# Substitutions in a nanobody against an iron-molybdenum cofactor biosynthesis domain protein

The starting design is a 114-residue nanobody that uses both its CDR loops and its framework to sit against a helix and neighbouring strands of its target. That target is a dinitrogenase iron-molybdenum cofactor biosynthesis domain-containing protein from a Deltaproteobacteria bacterium.

Target sequence: MVGKMSETVVAIPEFNGIVAPRLDCASKIIIAHLQNGQIKDKQELNLNNVNPYQLIGILTEKGVQKVICYHLCRRDWYSLRANGIEVMARISGNVEEILKNLAAGKLSTSNAIPFWRKGTDGICRGKGRSRRGRRGRRWEQD

Starting design: QVQLQESGGGLVQAGGSLRLSCAASGSTSGIDGMGWYRQAPGKQREFVAISYPDVINYAGSVKGRFTISRDNAKNTVYLQMNSLEPEDTAVYYCNVFNMLADYWGQGTQVTVSA

A model of the two together, with the target as the first chain:
């Protein structure tokens, strides 16, 4: 009856209902299953006790195909990409609205990458994840 | 500027094999990862395999049947696809990436008949 559309599994770092400013600073991530133009399922994952390596494992285990975020550091981008997870960067706004638009096919899968105008934008600043003990900078920035 | 040229697609009987190739040319210094995705009609593009300097990963649906390999001297990535099933029918896209950009090929059709 209903045409079989592939399930799409996405993850969005979230803060107070909106896309978190940075993945490496997010305390919560929403994992959503989209099918047939609808949000089939959503779950919240608390990130407070989840290091970057554990996050990749969880996303892979849950079948996440795409991470939708505003900013993320270089380390996180490479880690996601090395595990076959695509990234849609520079997306902001209400998470529920973004999920509805994605399910309805209103968000394109462009070749958008994080906008790292300066080396500092690429440095991880999360709670002890990839960041340094100081300001979370890496000295190897361009 | 990286240009990708895929080859090796075609029609094959279930149980058969194909080997896909993707050669990168142009400004190829700084390529970090090379891999394969696929898209069947009416489906979202899905991950197949990736070769990154310290990591090779496969989608669960292709583990044990597909093998990715890479010739860095030729800037070429390969996908050996064995024990093909009709569900593997898709356009296969080569992907290469670095810190600056994602590059995608135009795709090569793989059709697996029952």
């Amino acid at each position: 009856m209903v045409g079989k559309m592939s399930e799409t599994v996405v993850a969005i770092p979230e803060f107070n209902g909106i896309v978190a400013p940075r993945l490496d600073c997010a305390s919560k991530i929403i994992i959503a299953h989209l099918q047939n133009g609808q949000i089939k399922d959503k779950q919240e994952l608390n990130l407070n006790n989840v290091n970057p390596y554990q996050l990749i494992g969880i996303l892979t285990e849950k079948g996440v195909q795409k991470v939708i975020c505003y900013h993320l550091c270089r380390r996180d981008w490479y880690s996601l990409r090395a595990n076959g997870i695509e990234v849609m960067a520079r997306i902001s706004g209400n998470v529920e609205e973004i999920l509805k638009n994605l399910a309805a096919g209103k968000l394109s899968t462009s070749n958008a990458i994080p906008f790292w105008r300066k080396g500092t934008d690429g440095i991880c600043r999360g709670k002890g994840r990839s960041r340094r003990g100081r300001r979370g900078r890496r000295w190897e920035q361009d | 500027q990286v240009q990708l040229q895929e080859s090796g697609g075609g029609l094959v009987q279930a149980g058969g094999s194909l080997r896909l190739s993707c050669a990168a040319s142009g400004s190829t210094s700084g390529i970090d990862g090379m891999g394969w995705y696929r898209q069947a009609p009416g489906k979202q593009r899905e991950f197949v395999a990736i070769s990154y300097p310290d990591v090779i990963n496969y989608a669960g649906s292709v583990k044990g049947r597909f093998t990715i390999s890479r010739d860095n001297a030729k800037n070429t990535v390969y996908l050996q696809m064995n024990s093909l099933e009709p569900e593997d029918t898709a356009v296969y896209y080569c992907n290469v990436f670095n810190m600056l950009a994602d590059y995608w090929g135009q795709g090569t059709q793989v059709t697996v008949s029952a």

All structures and outcomes here are computed predictions, and none has been confirmed by experiment. Numbering runs sequentially along each chain and follows no antibody scheme.

Binder Asp32, Tyr52, Phe97 and Met99 gather around target Tyr78 on the helix. One turn along, target Arg81 forms a hydrogen bond with binder Asn95 and a salt bridge with binder Asp102. In the framework, Tyr37 and Phe47 cover target Gly84, and Arg45 pairs with target Glu86. Each mutant is built from, and compared with, the best design so far, called the incumbent.

1. The first mutant changes Asp32 to Ser, Tyr52 to Phe, Met99 to Ser and Ala101 to Val. Asp32 and the Met99 backbone hydrogen-bond to target Tyr78, Tyr52 rests on target Tyr78 and Ala82, and Ala101 grazes target Ile113. Think of this set as a predicted upgrade to binding; it becomes the incumbent. The pose shifts: Phe52 also reaches target Trp77 and Arg81, Ser99 meets target Trp77 and Trp116, and Val101 lies against target Asn111. Ser32 releases target Tyr78, which now bonds to binder Asp54. Broader coverage of the helix may help, but no single substitution can be credited.

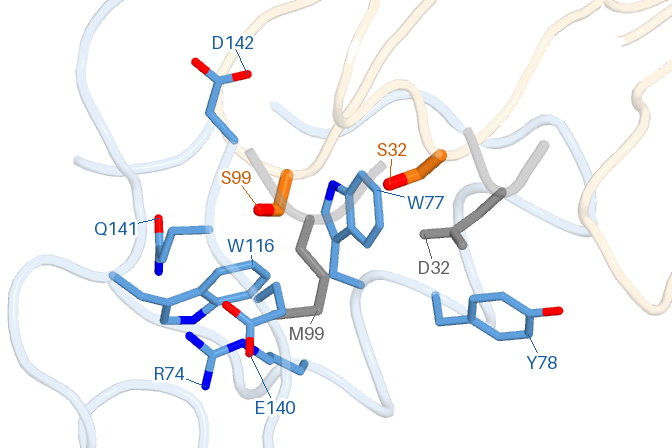
Met99 to Ser and Asp32 to Ser near target Arg74, Trp77, Tyr78 and Trp116, with old side chains gray, new ones orange and target residues blue. Only one of the repeated predictions is pictured each time, with dashes for its possible hydrogen bonds; the text counts only contacts that most of the models share.

2. In CDR3, Phe97 goes to Tyr and Val101 to Ile. Phe97 lies against target Trp77 and Arg81, and Val101 against target Asn111. In simulations of the complex, this mutant is predicted to bind far less favorably than the incumbent. No reliable pose emerges, so contacts cannot show whether the added hydroxyl or the larger aliphatic group is responsible.

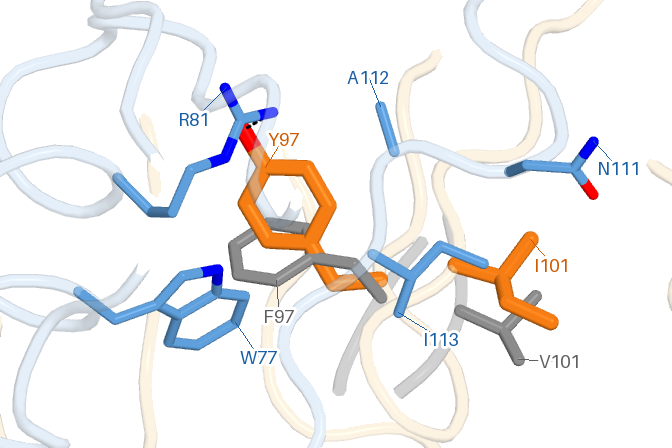
Phe97 to Tyr and Val101 to Ile, with target Trp77, Arg81 and Asn111.

3. Phe52 goes to Leu and Ser99 to Glu. Phe52, in CDR2, spans target Trp77, Tyr78, Arg81 and Ala82, while Ser99 touches target Trp77 and Trp116. Due to these substitutions, the modelled interaction is reinforced, and both carry forward. Leu52 covers only target Tyr78 and Ala82. Glu99 keeps the tryptophan contacts and adds a salt bridge to target Arg74, which plausibly offsets the lost ring. Binder Gly42 also gains a backbone hydrogen bond with target Ser6.

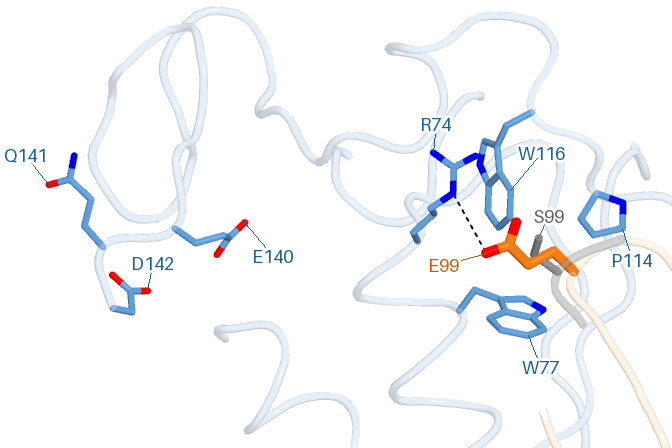
Ser99 to Glu, with target Arg74, Trp77 and Trp116.

4. Ile50 goes to Gly and Leu100 to Phe. Ile50 sits on target Ala82, and Leu100 on target Ile113 and Phe115. After these changes, predicted affinity is much lower. Gly50 makes no lasting contact, Phe100 moves to target Pro114, and the framework's hydrogen bonds to target Ser6 disappear. Removing the isoleucine side chain probably leaves a gap over the helix.

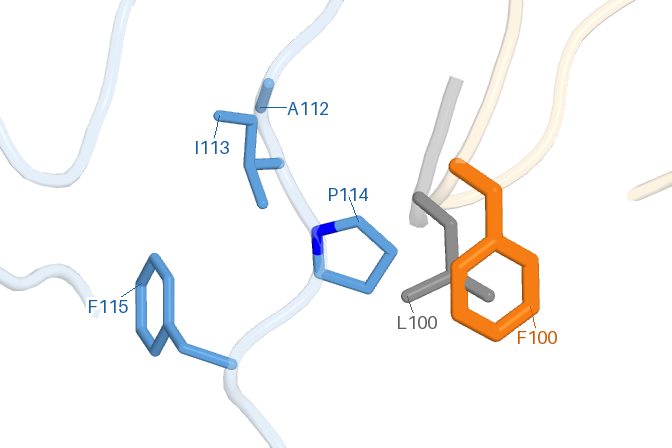
Leu100 to Phe, with target Ile113, Pro114 and Phe115.

5. This mutant changes Leu52 to Tyr, Pro53 to Val and Phe97 to Val. Leu52 contacts target Tyr78 and Ala82, Pro53 brushes that tyrosine, and Phe97 covers target Trp77 and Arg81. Think of the combination as a large downgrade to predicted binding. Tyr52 gains a hydrogen bond to target Trp77 and Val53 settles on target Tyr78, but Val97 hardly reaches the helix and binder Glu99 loses its salt bridge and tryptophan contacts. The CDR2 gains apparently cannot repay a loosened CDR3.

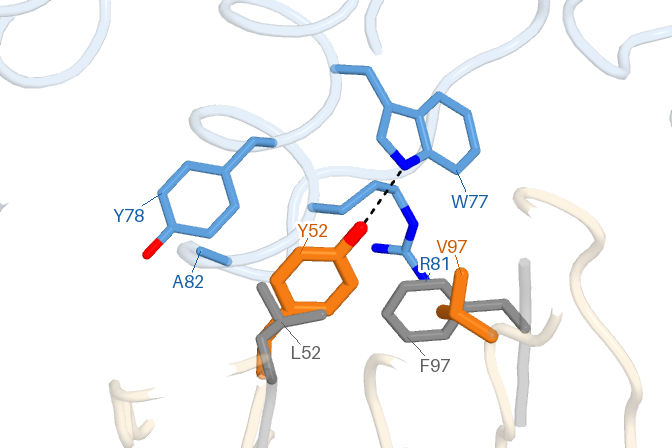
Leu52 to Tyr and Phe97 to Val, with target Trp77, Tyr78, Arg81 and Ala82.

6. Asn57 goes to Arg and Asn98 to Tyr. Asn57 hydrogen-bonds to target Asn83 and the backbone of target Ala82; Asn98 skims target Trp77. From simulations, the mutant is expected to bind much less favorably than the incumbent. Its placement is uncertain, though a long, charged arginine seems unlikely to reproduce the short amide's hydrogen bonds.

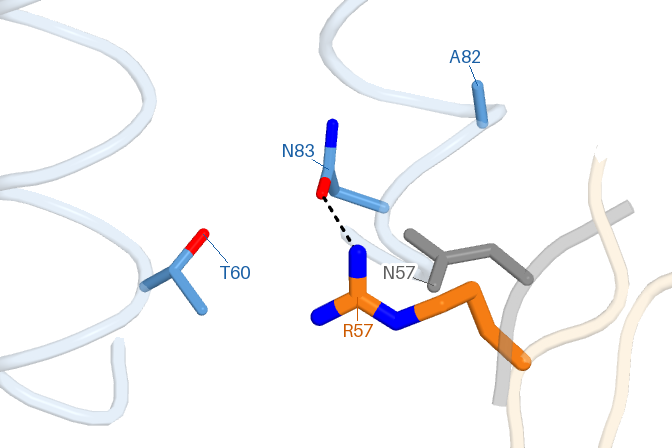
Asn57 to Arg, with target Thr60, Ala82 and Asn83.

7. Ile50 goes to Asp and Val101 to Tyr. Ile50 rests on target Ala82, and Val101 only grazes target Ile113. Due to this pair, the predicted interaction is severely undermined, and the complex has no dependable arrangement. Burying a carboxylate against alanine's methyl group could be costly, as could the tyrosine's bulk.

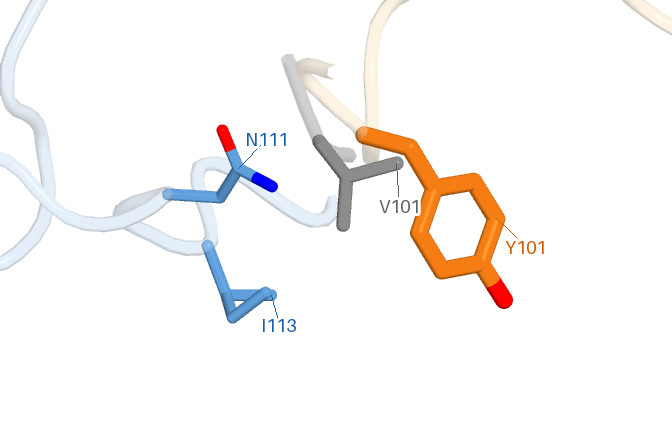
Val101 to Tyr, laid onto the earlier design's pose, with target Asn111 and Ile113.

8. The substitutions are Ser32 to Asp, Leu52 to Met, Phe97 to Tyr and Leu100 to Asn. Ser32 brushes target Trp77, Leu52 and Phe97 lie along the helix, and Leu100 contacts target Ile113 and Phe115. After these changes, computed affinity is far lower. Met52 keeps leucine's partners, but Asp32 finds no steady partner, Tyr97 no longer packs against target Arg81, and Asn100 makes only glancing contacts. Reduced CDR3 packing is a likely contributor.

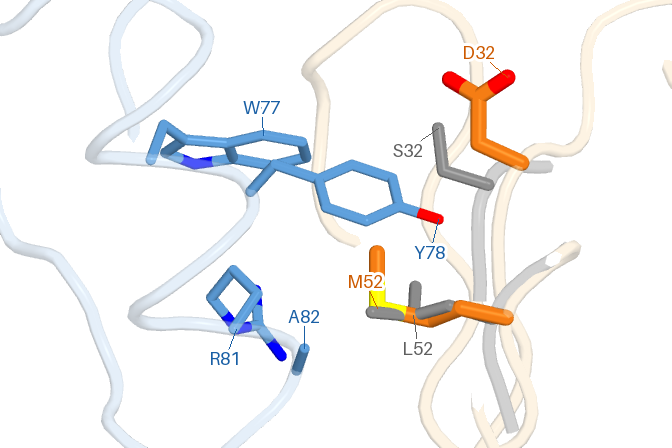
Leu52 to Met and Ser32 to Asp, with target Trp77, Tyr78, Arg81 and Ala82.

9. Ile50 goes to Tyr, Leu52 to Tyr and Asn95 to Asp. Both aliphatic residues touch target Ala82, and Asn95 hydrogen-bonds to target Arg81. Think of this set as a major downgrade to expected binding. Aspartate might in principle pair with the arginine, but there is no trustworthy pose to check. The neighbouring tyrosines may crowd the helix.

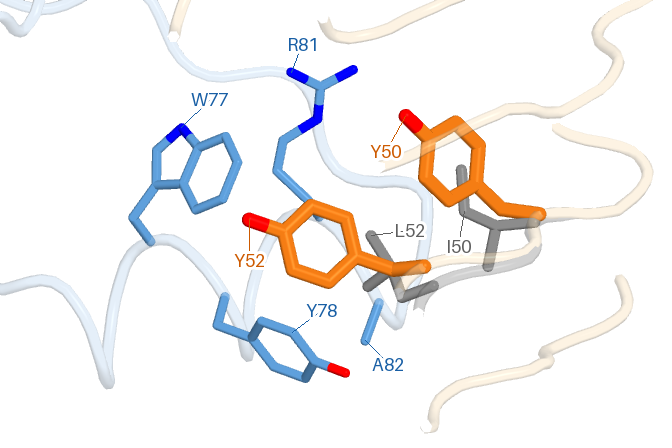
Leu52 to Tyr and Ile50 to Tyr, laid onto the earlier design's pose, with target Tyr78, Arg81 and Ala82.

10. Asp54 goes to Glu and Phe97 to Tyr. Asp54 lightly touches target Tyr78, while Phe97 lies on target Trp77 and Arg81. In the simulated complex, this mutant is predicted to bind less favorably than the incumbent. Both new residues keep the old contacts, and binder Gly42 loses its backbone bond to target Ser6. The local contacts do not explain the decline.

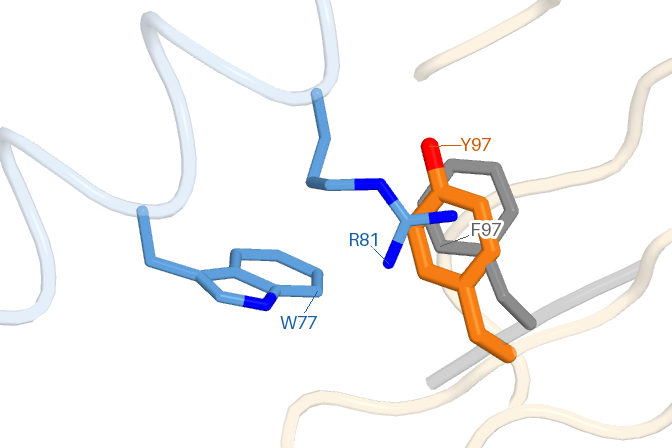
Phe97 to Tyr, with target Trp77 and Arg81.

11. Asn57 goes to Asp and Asp102 to Glu. Asn57 bonds to target Ala82 and Asn83; Asp102 pairs with target Arg81, close to the like charge of target Glu86. Due to these substitutions, the computed interaction is badly undermined, with no well-defined pose. Aspartate cannot donate asparagine's hydrogen bond to a backbone carbonyl, and the longer glutamate might increase repulsion from target Glu86.

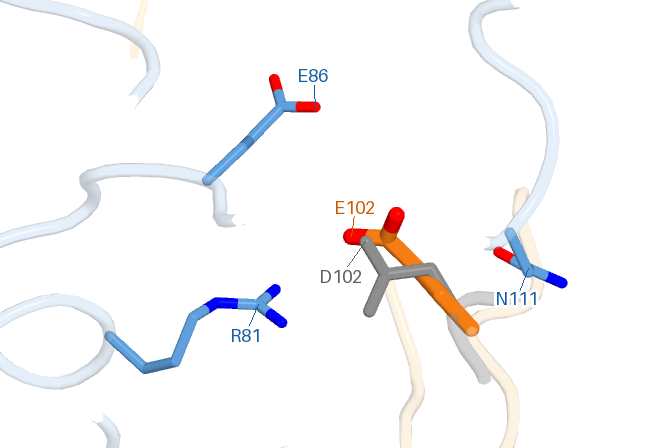
Asp102 to Glu, laid onto the earlier design's pose, with target Arg81, Glu86 and Asn111.

12. This mutant changes Ser32 to Asp, Leu100 to Thr and Tyr103 to Ser. Ser32 and Tyr103 graze target Trp77 and Asn111 respectively, and Leu100 rests on target Ile113 and Phe115. After these changes, predicted affinity is higher, and the mutant becomes the incumbent. Asp32 regains its hydrogen bond to target Tyr78, whose ring now meets binder Phe97 and Glu99 instead of Leu52. The binder's Asn98 backbone bonds to target Trp77, while Thr100 and Ser103 make little or no contact. A closer fit around the helix may be the benefit. Asp32 finds no steady partner in mutant 8, so its role seems to depend on its neighbours.

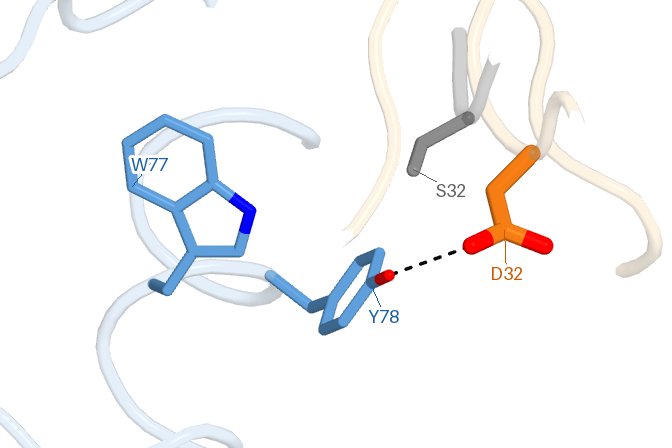
Ser32 to Asp, with target Trp77 and Tyr78.

13. Asn98 goes to Ser and Glu99 to Leu. Their backbones hydrogen-bond to target Trp77 and Tyr78 respectively, and Glu99 forms a salt bridge with target Arg74. In simulations, this mutant is predicted to bind more favorably than the incumbent, which it replaces. Ser98 keeps its backbone bond. Leu99 gives up the polar interactions but still nestles against target Arg74, Tyr78 and Trp116. A nonpolar side chain may suit this largely aromatic patch at a lower desolvation cost, although Ser98 could share the credit.

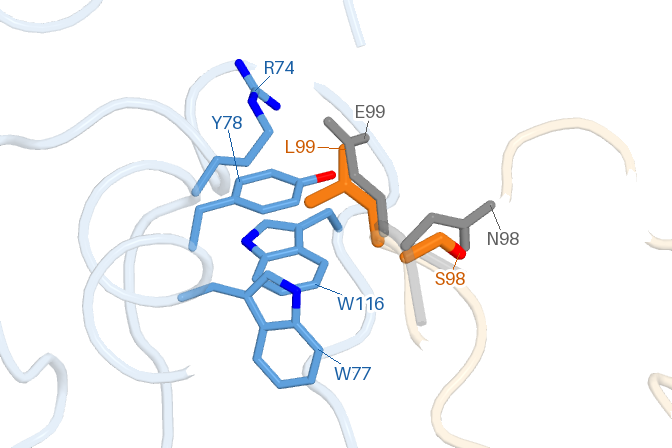
Glu99 to Leu and Asn98 to Ser, with target Arg74, Trp77, Tyr78 and Trp116.

14. Ile50 goes to Ser and Leu99 to Ile. Ile50 covers target Ala82, and Leu99 contacts target Arg74, Tyr78 and Trp116. Due to this pair, the modelled interaction is strongly undermined. Ser50 gains a hydrogen bond to the target Ala82 backbone, but Ile99 loses target Arg74 and binder Ser98 loses its bond to target Trp77. Branching nearer the backbone may distort the loop, and serine may poorly replace nonpolar packing.

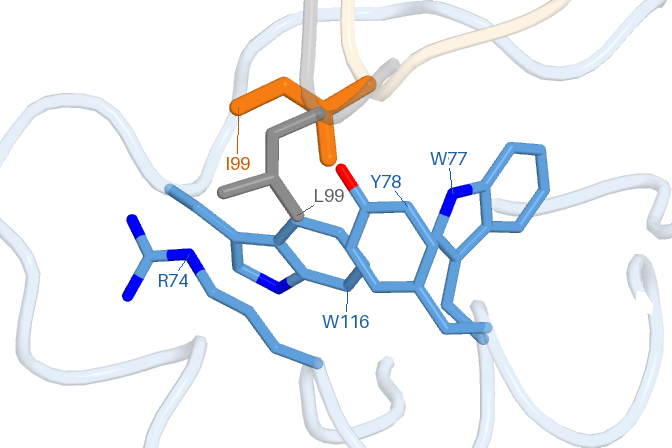
Leu99 to Ile, with target Arg74, Trp77, Tyr78 and Trp116.

15. Asp32 goes to Asn and Phe97 to Ala. Asp32 bonds to target Tyr78, and Phe97 spans target Trp77, Tyr78 and Arg81. After these substitutions, expected affinity is much lower. Asn32 preserves aspartate's contacts, whereas Ala97 scarcely reaches the helix and binder Ser98 loses its backbone bond. The missing ring is the likelier cause.

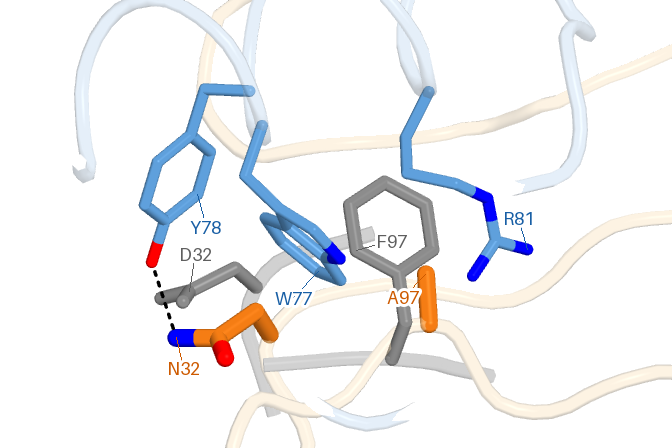
Phe97 to Ala and Asp32 to Asn, with target Trp77, Tyr78 and Arg81.

16. The substitutions are Thr28 to Ile, Asp32 to Ala, Ser98 to Thr and Leu99 to Glu. Thr28 has no steady partner, Asp32 and Leu99 engage target Tyr78, and Ser98 bonds to target Trp77. Think of this set as a predicted downgrade to binding. Glu99 restores the salt bridge to target Arg74 and bonds to target Tyr78. However, the hydrogen bonds from positions 32 and 98 vanish and binder Phe97 leaves that tyrosine, losses that may outweigh the charge pair.

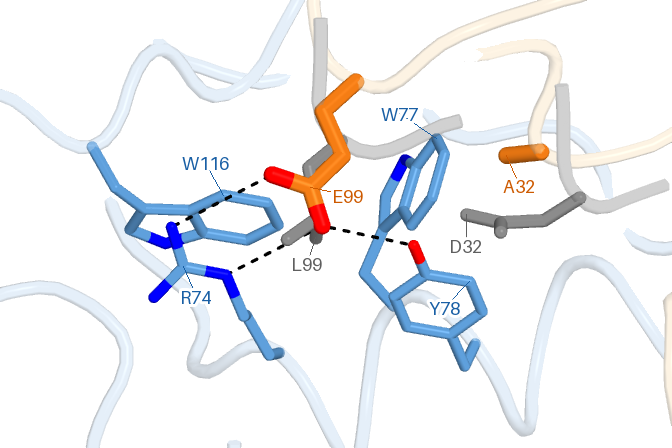
Leu99 to Glu and Asp32 to Ala, with target Arg74, Trp77, Tyr78 and Trp116.

17. Ile50 goes to Val, Leu52 to Asn, Val55 to Pro and Leu99 to Pro. The CDR2 residues all touch target Ala82, Val55 only lightly, while Leu99 meets target Arg74, Tyr78 and Trp116. In the modelled complex, the mutant is expected to bind far less favorably than the incumbent. Contacts at the changed CDR2 positions fade, Pro99 retains only target Tyr78, and binder Ser98 loses its backbone bond. Thinner packing and proline's backbone constraints probably both contribute.

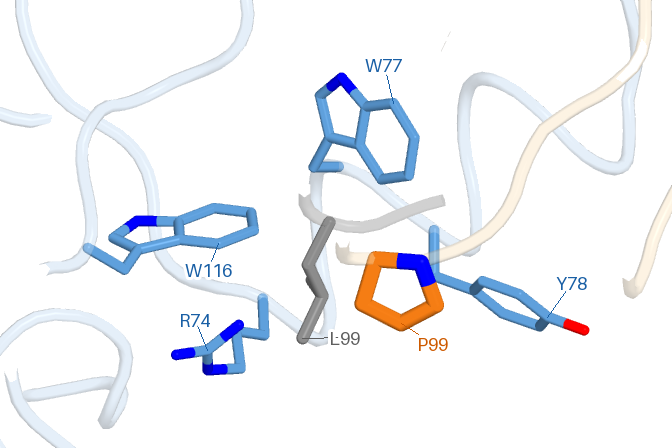
Leu99 to Pro, with target Arg74, Trp77, Tyr78 and Trp116.

18. Asn95 goes to Arg and Phe97 to Leu. Both contact target Arg81, and Phe97 also covers target Trp77 and Tyr78. Due to these changes, the predicted interaction is greatly undermined. No credible pose is available, but placing a positive charge near target Arg81 while removing the ring beside it is plausibly unfavorable.

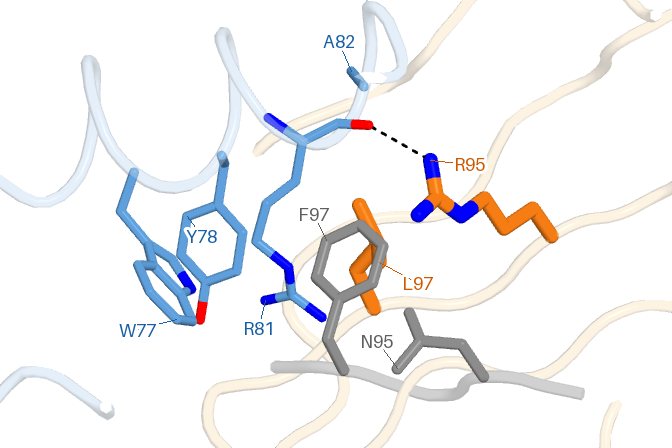
Phe97 to Leu and Asn95 to Arg, with target Trp77, Tyr78, Arg81 and Ala82.

The best design overall is mutant 13, which has a confidently modelled interface and is predicted to bind far better than the start. It carries Tyr52 to Leu, Asn98 to Ser, Met99 to Leu, Leu100 to Thr, Ala101 to Val and Tyr103 to Ser, with Asp32 restored.

Final design: QVQLQESGGGLVQAGGSLRLSCAASGSTSGIDGMGWYRQAPGKQREFVAISLPDVINYAGSVKGRFTISRDNAKNTVYLQMNSLEPEDTAVYYCNVFSLTVDSWGQGTQVTVSA

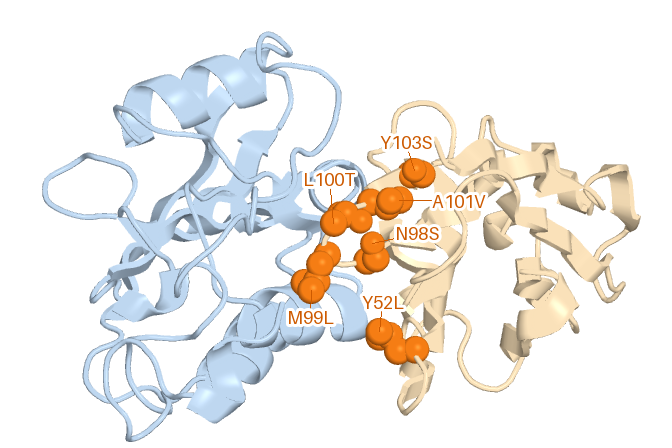
The whole final complex, with the target pale blue, the binder pale orange and side chains that differ from the start as orange spheres.

The predictions favor a binder that packs closely along the target helix from Arg74 to Asn83, although every mutant combines substitutions, so individual preferences remain inferences. They favor phenylalanine at binder position 97 over target Trp77, Tyr78 and Arg81, leucine at 99 against target Arg74, Tyr78 and Trp116, and aliphatic side chains at 50 and 52 over target Ala82. Short polar residues surround this core: binder Asp32 bonds to target Tyr78, the Ser98 backbone to target Trp77, Asn57 to the target Ala82 backbone, and Asn95 and Asp102 to target Arg81. Framework Tyr37, Arg45, Phe47 and Trp104 hold the patch around target Gly84 and Glu86, and alternatives there are untested.

The predictions disfavor every mutant that replaces Phe97, even with tyrosine, or alters Ile50, Asn57, Asn95 or Asp102, along with those carrying isoleucine or proline at 99. They also argue against gaining a hydrogen bond or salt bridge at the cost of CDR3's fit against the helix.